Biochemist: Which surface of the chaperone modulator CbpM does this antibody Fv cover? Here are the starting sequences.

Target, from Pseudomonadota: MNESIDEPHAYRAEAHYEVTIEHVCLACGTDEQTIEVLVHEGVLDVAGHRPQDWRFDAAALARARRAVRLMRELHVNAAGVALALDLMDE

Fv: VH: EVQLVESGGGLVQPGGSLRLSCAASGFTISNSLMHWVRQAPGKGLEWVASIFALAGIKSYADSVKGRFTISADTSKNTAYLQMNSLRAEDTAVYYCARAPQDDSDDSNALLRLFMDYWGQGTLVTVSS VL: DIQMTQSPSSLSASVGDRVTITCRASQSISSLLAWYQQKPGKAPKLLIYSATTLQSGVPSRFSGSRSGTDFTLTISSLQPEDFATYYCQQSGSLTYTFGQGTKVEIK

Computed backbone of the complex, before any changes:
Amino acid sequence: MNESIDEPHAYRAEAHYEVTIEHVCLACGTDEQTIEVLVHEGVLDVAGHRPQDWRFDAAALARARRAVRLMRELHVNAAGVALALDLMDE
Amino acid sequence: EVQLVESGGGLVQPGGSLRLSCAASGFTISNSLMHWVRQAPGKGLEWVASIFALAGIKSYADSVKGRFTISADTSKNTAYLQMNSLRAEDTAVYYCARAPQDDSDDSNALLRLFMDYWGQGTLVTVSS
Amino acid sequence: DIQMTQSPSSLSASVGDRVTITCRASQSISSLLAWYQQKPGKAPKLLIYSATTLQSGVPSRFSGSRSGTDFTLTISSLQPEDFATYYCQQSGSLTYTFGQGTKVEIK
Repeated sequence: MNESIDEPHAYRAEAHYEVTIEHVCLACGTDEQTIEVLVHEGVLDVAGHRPQDWRFDAAALARARRAVRLMRELHVNAAGVALALDLMDE
Repeated sequence: EVQLVESGGGLVQPGGSLRLSCAASGFTISNSLMHWVRQAPGKGLEWVASIFALAGIKSYADSVKGRFTISADTSKNTAYLQMNSLRAEDTAVYYCARAPQDDSDDSNALLRLFMDYWGQGTLVTVSS
Repeated sequence: DIQMTQSPSSLSASVGDRVTITCRASQSISSLLAWYQQKPGKAPKLLIYSATTLQSGVPSRFSGSRSGTDFTLTISSLQPEDFATYYCQQSGSLTYTFGQGTKVEIK
């Protein structure tokens, strides 16, 4: 069991951190309720039942920041942001 | 053009109070993580308190919890540190610092959890 | 509060030497660690954030790495302007604590 978590390459390094909802708020410049709505609407995929238990990796954090910007710039709800982000992923 | 100017330091007796101010210009503090960090003469950096006003997030070092209160007045673009029940070990230069304001790369959002701009500091001396 | 144990407390090295400084967190902080440089009479300067990412404008001789709760700052070829005290600082629990610092002296 020597190379599983220590393999030095870029794509695995991206999944090495988990941040809390408070960190996401700080990084995205928004409040907890906004992040909660994004999770409950399926924009963000996280494990855990309660917001204080959620952990976000690098991809989830980047998606959260993108979603928050779109909600502000386009004045769309979480369902609209979910659609917009799915289209951009393609 | 970004500036942080600390003020309000001075000489105070043990048990006394002071309020420090951090006047910000060149950015808006309401959606920026703001910090107070102190450095005793000849010693290392010690984090004191932080505020993210937009989300109502505040945190304090154990050494100051219950005695210090961090706050922000967004209309004056100023952060504050209210220091009560001061002790000799609170003697230090107090720095105000902010998190980086923006990065165009969404994958670098964690930069905003750290401190890129620091003021010149204000000296607090607690002398018995 | 999360304790950051930084070593060594001080070191002396010659120009051109490789210098390493370590920090260990008392609990998991993910990759939420930064390194700062402070010169006498000046405020600290951010060098590295998120354990490994170099801040804009910082020379490439500086690098950071992580293994679990152990973090390392490396200066690959020490320069005279690198005389300073270096600090790690964690953001893992919203308590933003610093290591005690490492003073680097140039011979």

Structural biologist: It covers a mostly helical patch. One part holds E22, H23, L26 and the loop at G29 and T30; the other holds L61 and the positively charged R65 and R69. Target residues have no prefix, while H: and L: mark the antibody's heavy and light chains, each numbered sequentially. All structures and binding changes here come from computation, not experiment. Each mutant is built on and compared with the reference, the best design so far.

Biochemist: What do L:S31K and L:S93D do together?

Structural biologist: Predicted binding is about the same, so the reference stays. The longer lysine lies against Y17, which the serine only grazed, while L:D93 remains at the fringe of H23. H:D106 also picks up R66, but these additions bring no net benefit.

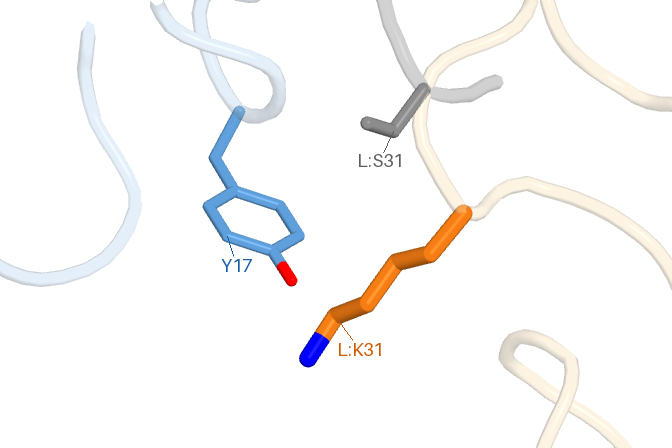
L:S31K beside Y17, with the old side chain gray, the new one orange and target residues blue. Dashes in these pictures mark polar contacts in a single prediction; the description keeps to bonds found in a majority of the models.

Biochemist: And L:Y96S, in CDR-L3?

Structural biologist: The modelled interaction gets much weaker, and we keep the tyrosine. It only brushes L26, yet without it the complex cannot be placed reliably. That faint contact hardly explains the loss; perhaps the ring supports the surrounding loops.

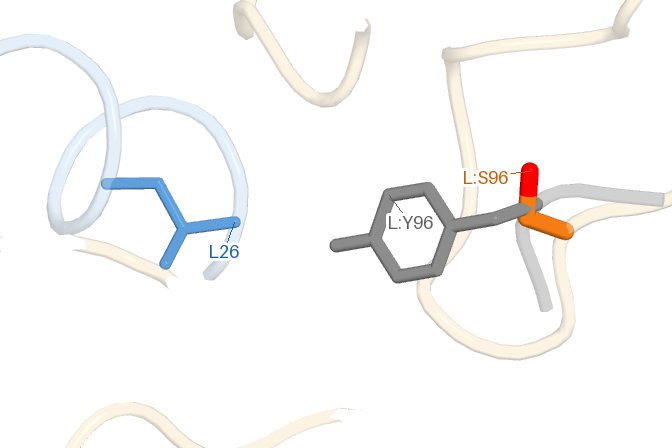
L:Y96S near L26, with the mutant laid onto the reference pose.

Biochemist: What about H:K58I, in CDR-H2?

Structural biologist: It is predicted to bind more tightly and becomes the reference. Neither lysine nor isoleucine touches the target consistently, so contacts do not explain the gain. An indirect effect on the loop is possible.

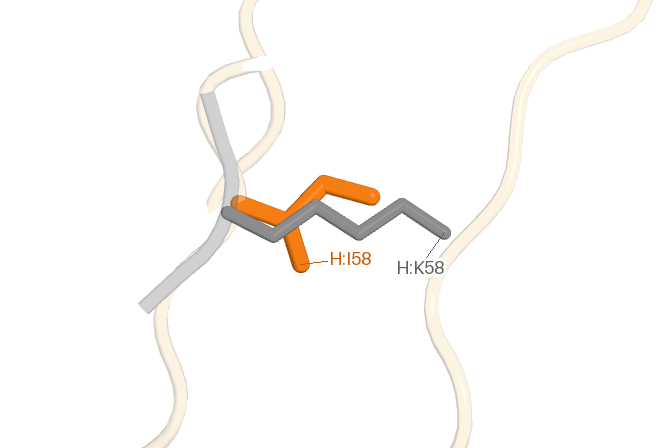
H:K58I, with no target residue close enough to be drawn.

Biochemist: How does H:F52L with L:S31R fare?

Structural biologist: Predicted binding is weaker, and both are dropped. The H:F52 ring spans C25, L26 and G29, whereas leucine keeps only L26. L:R31 gains a contact with Y17, as lysine did without apparent harm. I suspect the lost ring coverage, though the mutations are not separated.

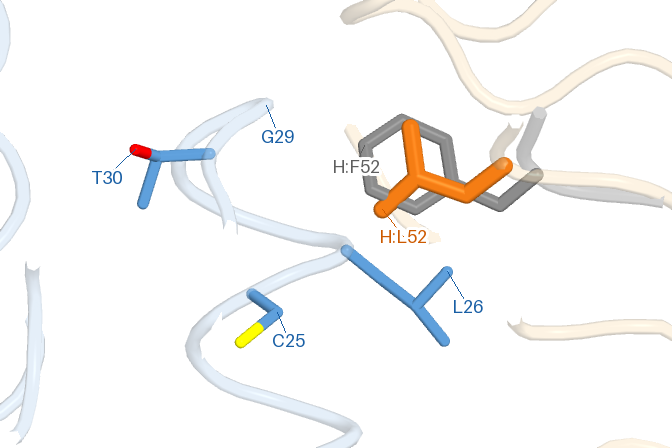
H:F52L with C25, L26, G29 and T30.

Biochemist: Suppose we combine H:F52W, H:D106L and L:G92N?

Structural biologist: That mutant is predicted to bind far more weakly and is discarded. It has no trustworthy pose, so I can only reason from the old contacts. Tryptophan may crowd the surface that H:F52 covers, leucine cannot form the salt bridges of H:D106 with R65 and R69, and asparagine adds bulk where glycine skims H23. Any of them could be responsible.

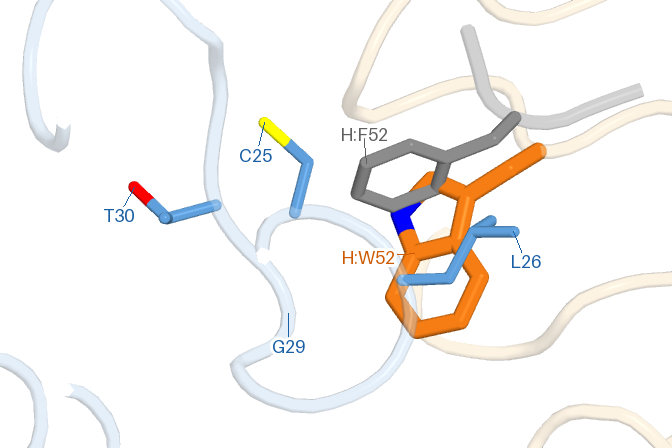
H:F52W with C25, L26, G29 and T30.

Biochemist: What happens with H:R112S, in CDR-H3?

Structural biologist: The modelled interaction gets stronger, making this the reference. The arginine rests on A27 and hydrogen-bonds to its backbone, but also holds a positive charge near R65. Serine sits against R65 instead, plausibly relieving repulsion and crowding. The whole pose shifts: H:F52 trades L26 for C28, H:L54 reaches R72, and H:A55 moves from D31 to G29, while H:I57 leaves L26.

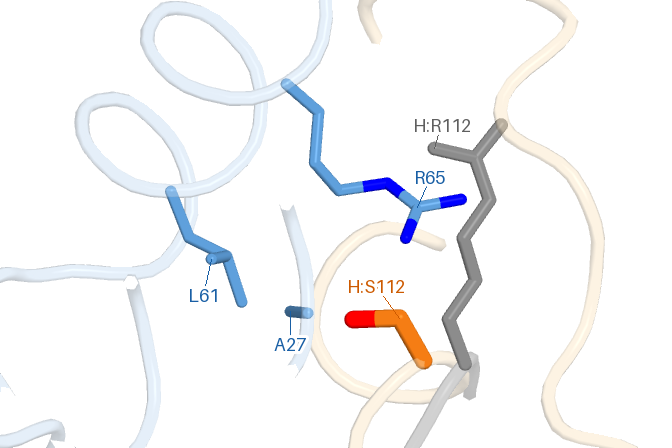
H:R112S with A27, L61 and R65, the old binder laid onto the new pose.

Biochemist: And H:S112N together with L:G92L?

Structural biologist: Predicted binding is much weaker, so neither is kept. Asparagine scarcely reaches R65, although L:L92 gains a hydrogen bond to H23 involving the backbone. The pose slips toward the earlier arrangement, with H:F52 back on L26, H:L54 on T30 and H:I57 on E22. The new contacts with C28, R72 and G29 disappear. Either mutation might drive that shift.

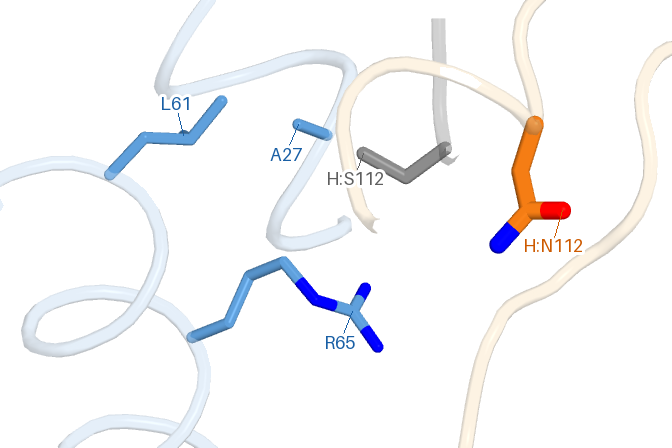
H:S112N with A27, L61 and R65.

Biochemist: What comes of H:L110R, L:L32F and L:S93N?

Structural biologist: The modelled interaction gets far weaker, and the reference stands. H:L110 nestles against A58, a contact arginine loses. L:F32 lies on Y17 and H23, where leucine lay on E18, and L:N93 gives up a marginal contact with H23. The pose slips the same way again. A charge may suit the nonpolar A58 site poorly, but three mutations share this result.

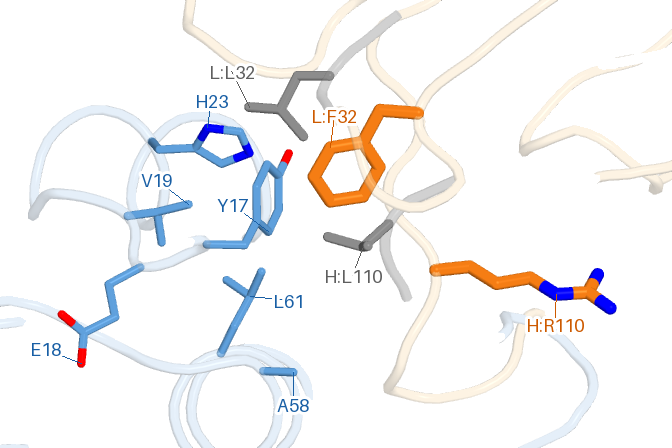
H:L110R and L:L32F with Y17, E18, V19, H23, A58 and L61.

Biochemist: How about H:S112Q and L:L32G?

Structural biologist: This pair is predicted to bind much more weakly and is set aside. Glutamine loses the serine's contact with R65, and glycine has no side chain to rest on E18. The same shift away from C28 and R72 follows, suggesting that the reference pose depends on a close fit at several places.

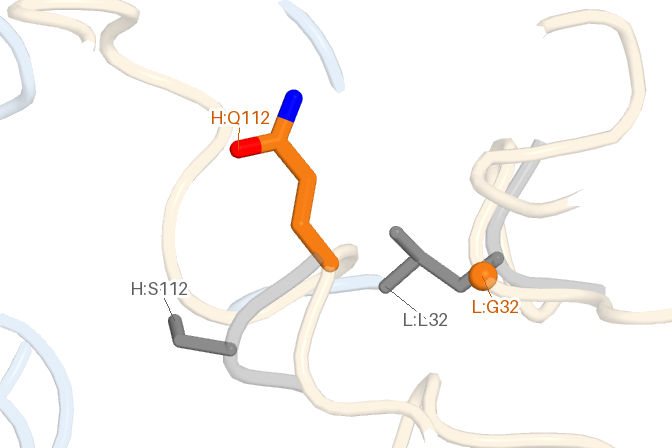
H:S112Q and L:L32G, the old binder laid onto the new pose, with no target residue close enough to be drawn.

Biochemist: What is the effect of L:S30F with L:L94I?

Structural biologist: Predicted binding is stronger, and both enter the reference. The serine touches only E18, whereas phenylalanine spreads across E14, E18 and R55; a ring can lie along the nonpolar stems of such charged side chains. L:I94 retains the leucine's contacts with E22, H23 and L26. Elsewhere, H:F52 gains A27 and H:S112 loses R65. The ring's wider coverage is an appealing explanation, but isoleucine could contribute too.

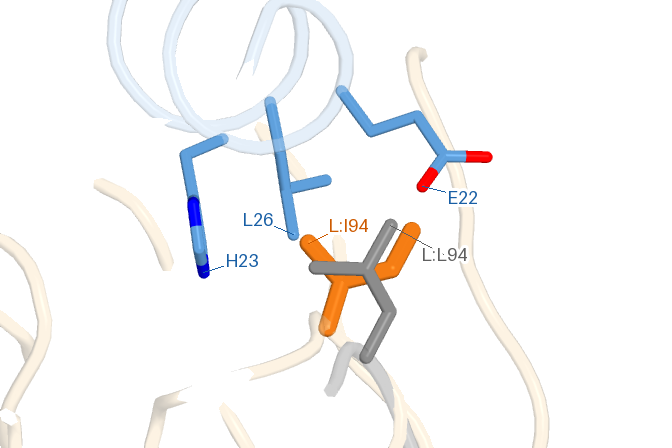
L:L94I with E22, H23 and L26.

Biochemist: And the combination of H:D103E, L:S28G and L:F30W?

Structural biologist: The modelled interaction is essentially unchanged, so the reference remains. Tryptophan keeps E18 and R55 but not E14. H:E103 loses the aspartate's glancing contact with R69, and neither L:S28 nor its replacement engages the target steadily. This edge seems to tolerate either ring.

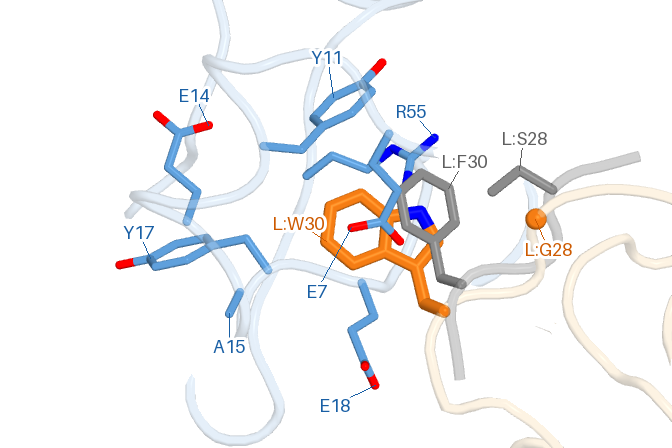
L:F30W and L:S28G with E7, Y11, E14, A15, Y17, E18 and R55.

Biochemist: Where do H:F52M, H:A109M and L:I94S take us?

Structural biologist: To much weaker predicted binding, so none is retained. H:M52 keeps G29 but loses A27 and C28. L:S94 exchanges packing against E22, H23 and L26 for a hydrogen bond to E22. H:M109 adds R65 to the alanine's L61 and A62, yet H:P100 loses its backbone-mediated hydrogen bond with R65, and H:I57 moves from G29 and T30 to C25. Lost nonpolar packing plausibly outweighs the additions, though I cannot apportion it.

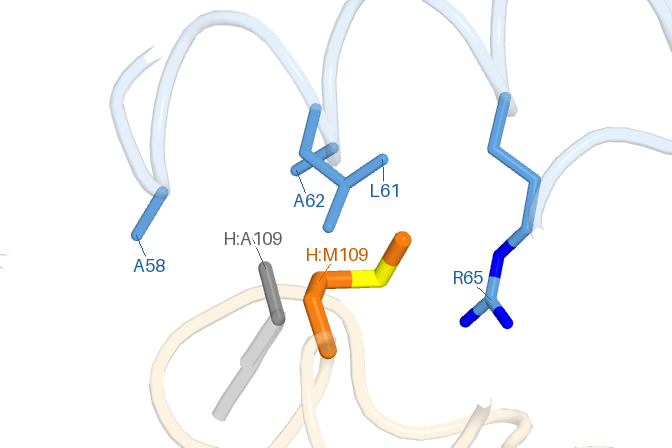
H:A109M with A58, L61, A62 and R65.

Biochemist: What does L:L32R do alone?

Structural biologist: It is predicted to bind far more weakly, and leucine stays. Leucine lies against E18, so one might expect arginine to form a salt bridge there, but no dependable pose emerges. Given the mutants carrying phenylalanine and glycine here, I infer that leucine's size and shape matter more than charge pairing.

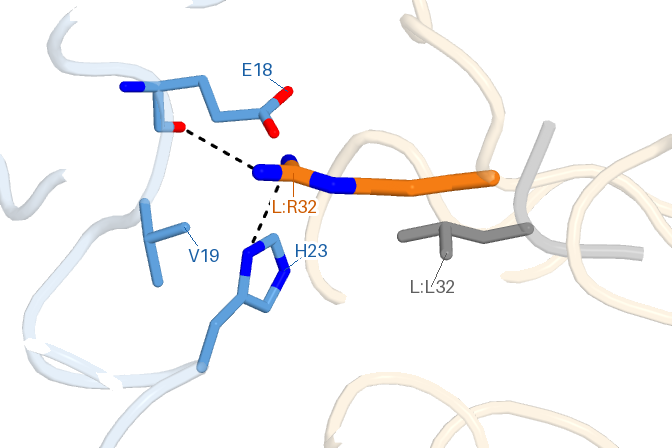
L:L32R with E18, V19 and H23.

Biochemist: And H:L110K by itself?

Structural biologist: The modelled interaction gets much weaker, so this is dropped. Leucine packs against A58; with lysine, the Fv finds no convincing placement. This single mutation supports the suspicion raised by arginine, that a long, positive side chain fits badly against this nonpolar spot.

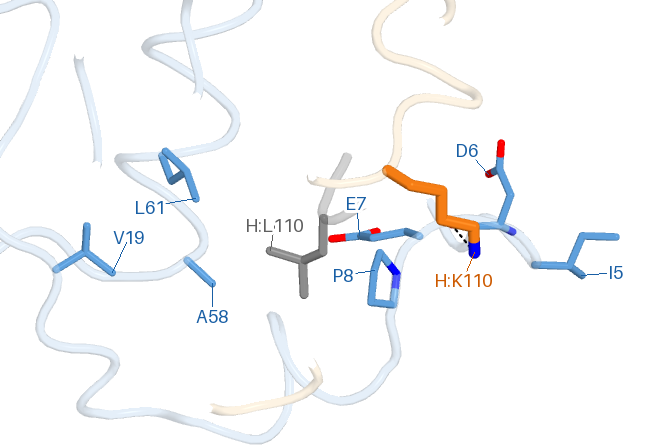
H:L110K with I5, D6, E7, P8, V19, A58 and L61.

Biochemist: What about H:A55S, H:S104D and L:Y96F?

Structural biologist: The mutant is predicted to bind more tightly and becomes the reference. H:S55 keeps the alanine's contact with G29 and adds a hydrogen bond to its backbone. H:D104 just reaches the oppositely charged R66, where serine had no lasting contact. L:F96 keeps the ring, sheds the hydroxyl and settles against L26, which tyrosine only brushed. H:S112 regains R65, while H:L113 loses L61. Each mutation makes chemical sense, but the credit belongs to the set.

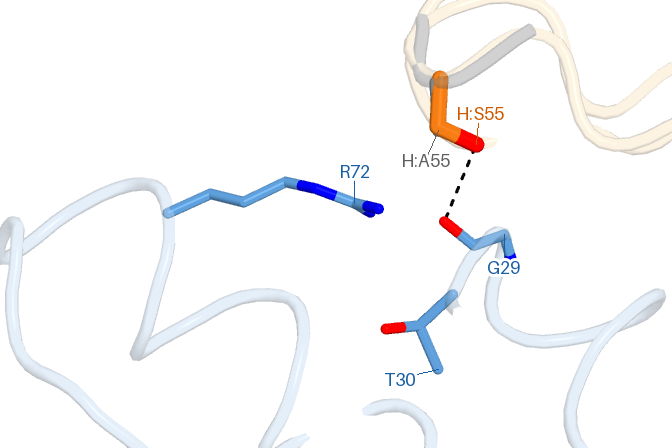
H:A55S with G29, T30 and R72.

Biochemist: Which design is best overall?

Structural biologist: That last one, carrying H:A55S, H:K58I, H:S104D, H:R112S, L:S30F, L:L94I and L:Y96F. Its predicted binding is much stronger than the starting design's, and its interface is modelled with confidence.

Its sequence is: VH: EVQLVESGGGLVQPGGSLRLSCAASGFTISNSLMHWVRQAPGKGLEWVASIFALSGIISYADSVKGRFTISADTSKNTAYLQMNSLRAEDTAVYYCARAPQDDDDDSNALLSLFMDYWGQGTLVTVSS VL: DIQMTQSPSSLSASVGDRVTITCRASQSIFSLLAWYQQKPGKAPKLLIYSATTLQSGVPSRFSGSRSGTDFTLTISSLQPEDFATYYCQQSGSITFTFGQGTKVEIK

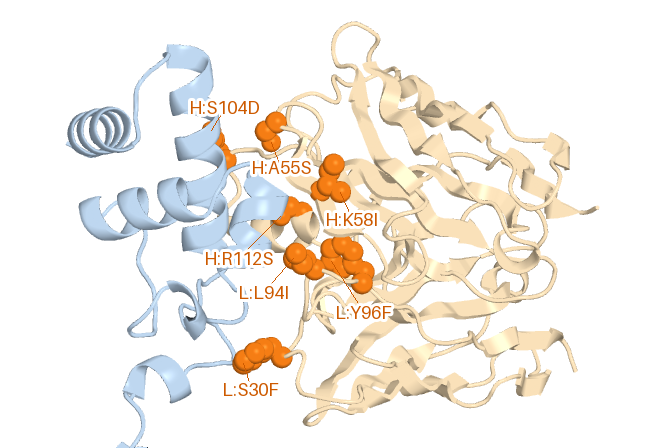
The whole final complex, with the target pale blue, the binder pale orange and side chains that differ from the start as orange spheres.

Biochemist: So what does this target want from a binder?

Structural biologist: The predictions favor nonpolar packing around H23 and L26, supplied by L:I94, L:F96, H:L33, H:I57 and H:L113. They favor phenylalanine at H:F52 over A27 to G29, with the small H:S55 bonding to the backbone beside it. Leucines suit H:L110 against A58 and L:L32 against E18, and an aromatic ring like L:F30 fits across E18 and R55. The arginine-rich helix is met by acidic side chains, H:D102 pairing with R65 and H:D106 with R66, and by the small, neutral H:S112. H:I58 is also favored over lysine, without a visible contact to explain it.

The clearest things to avoid, each shown by a single mutation, are arginine next to R65, lysine in place of H:L110, arginine in place of L:L32, and serine in place of the ring at L:F96. Replacing H:F52, making L:I94 polar, or giving H:S112 or L:G92 a larger side chain also looks unfavorable, though that evidence comes only from combined mutations.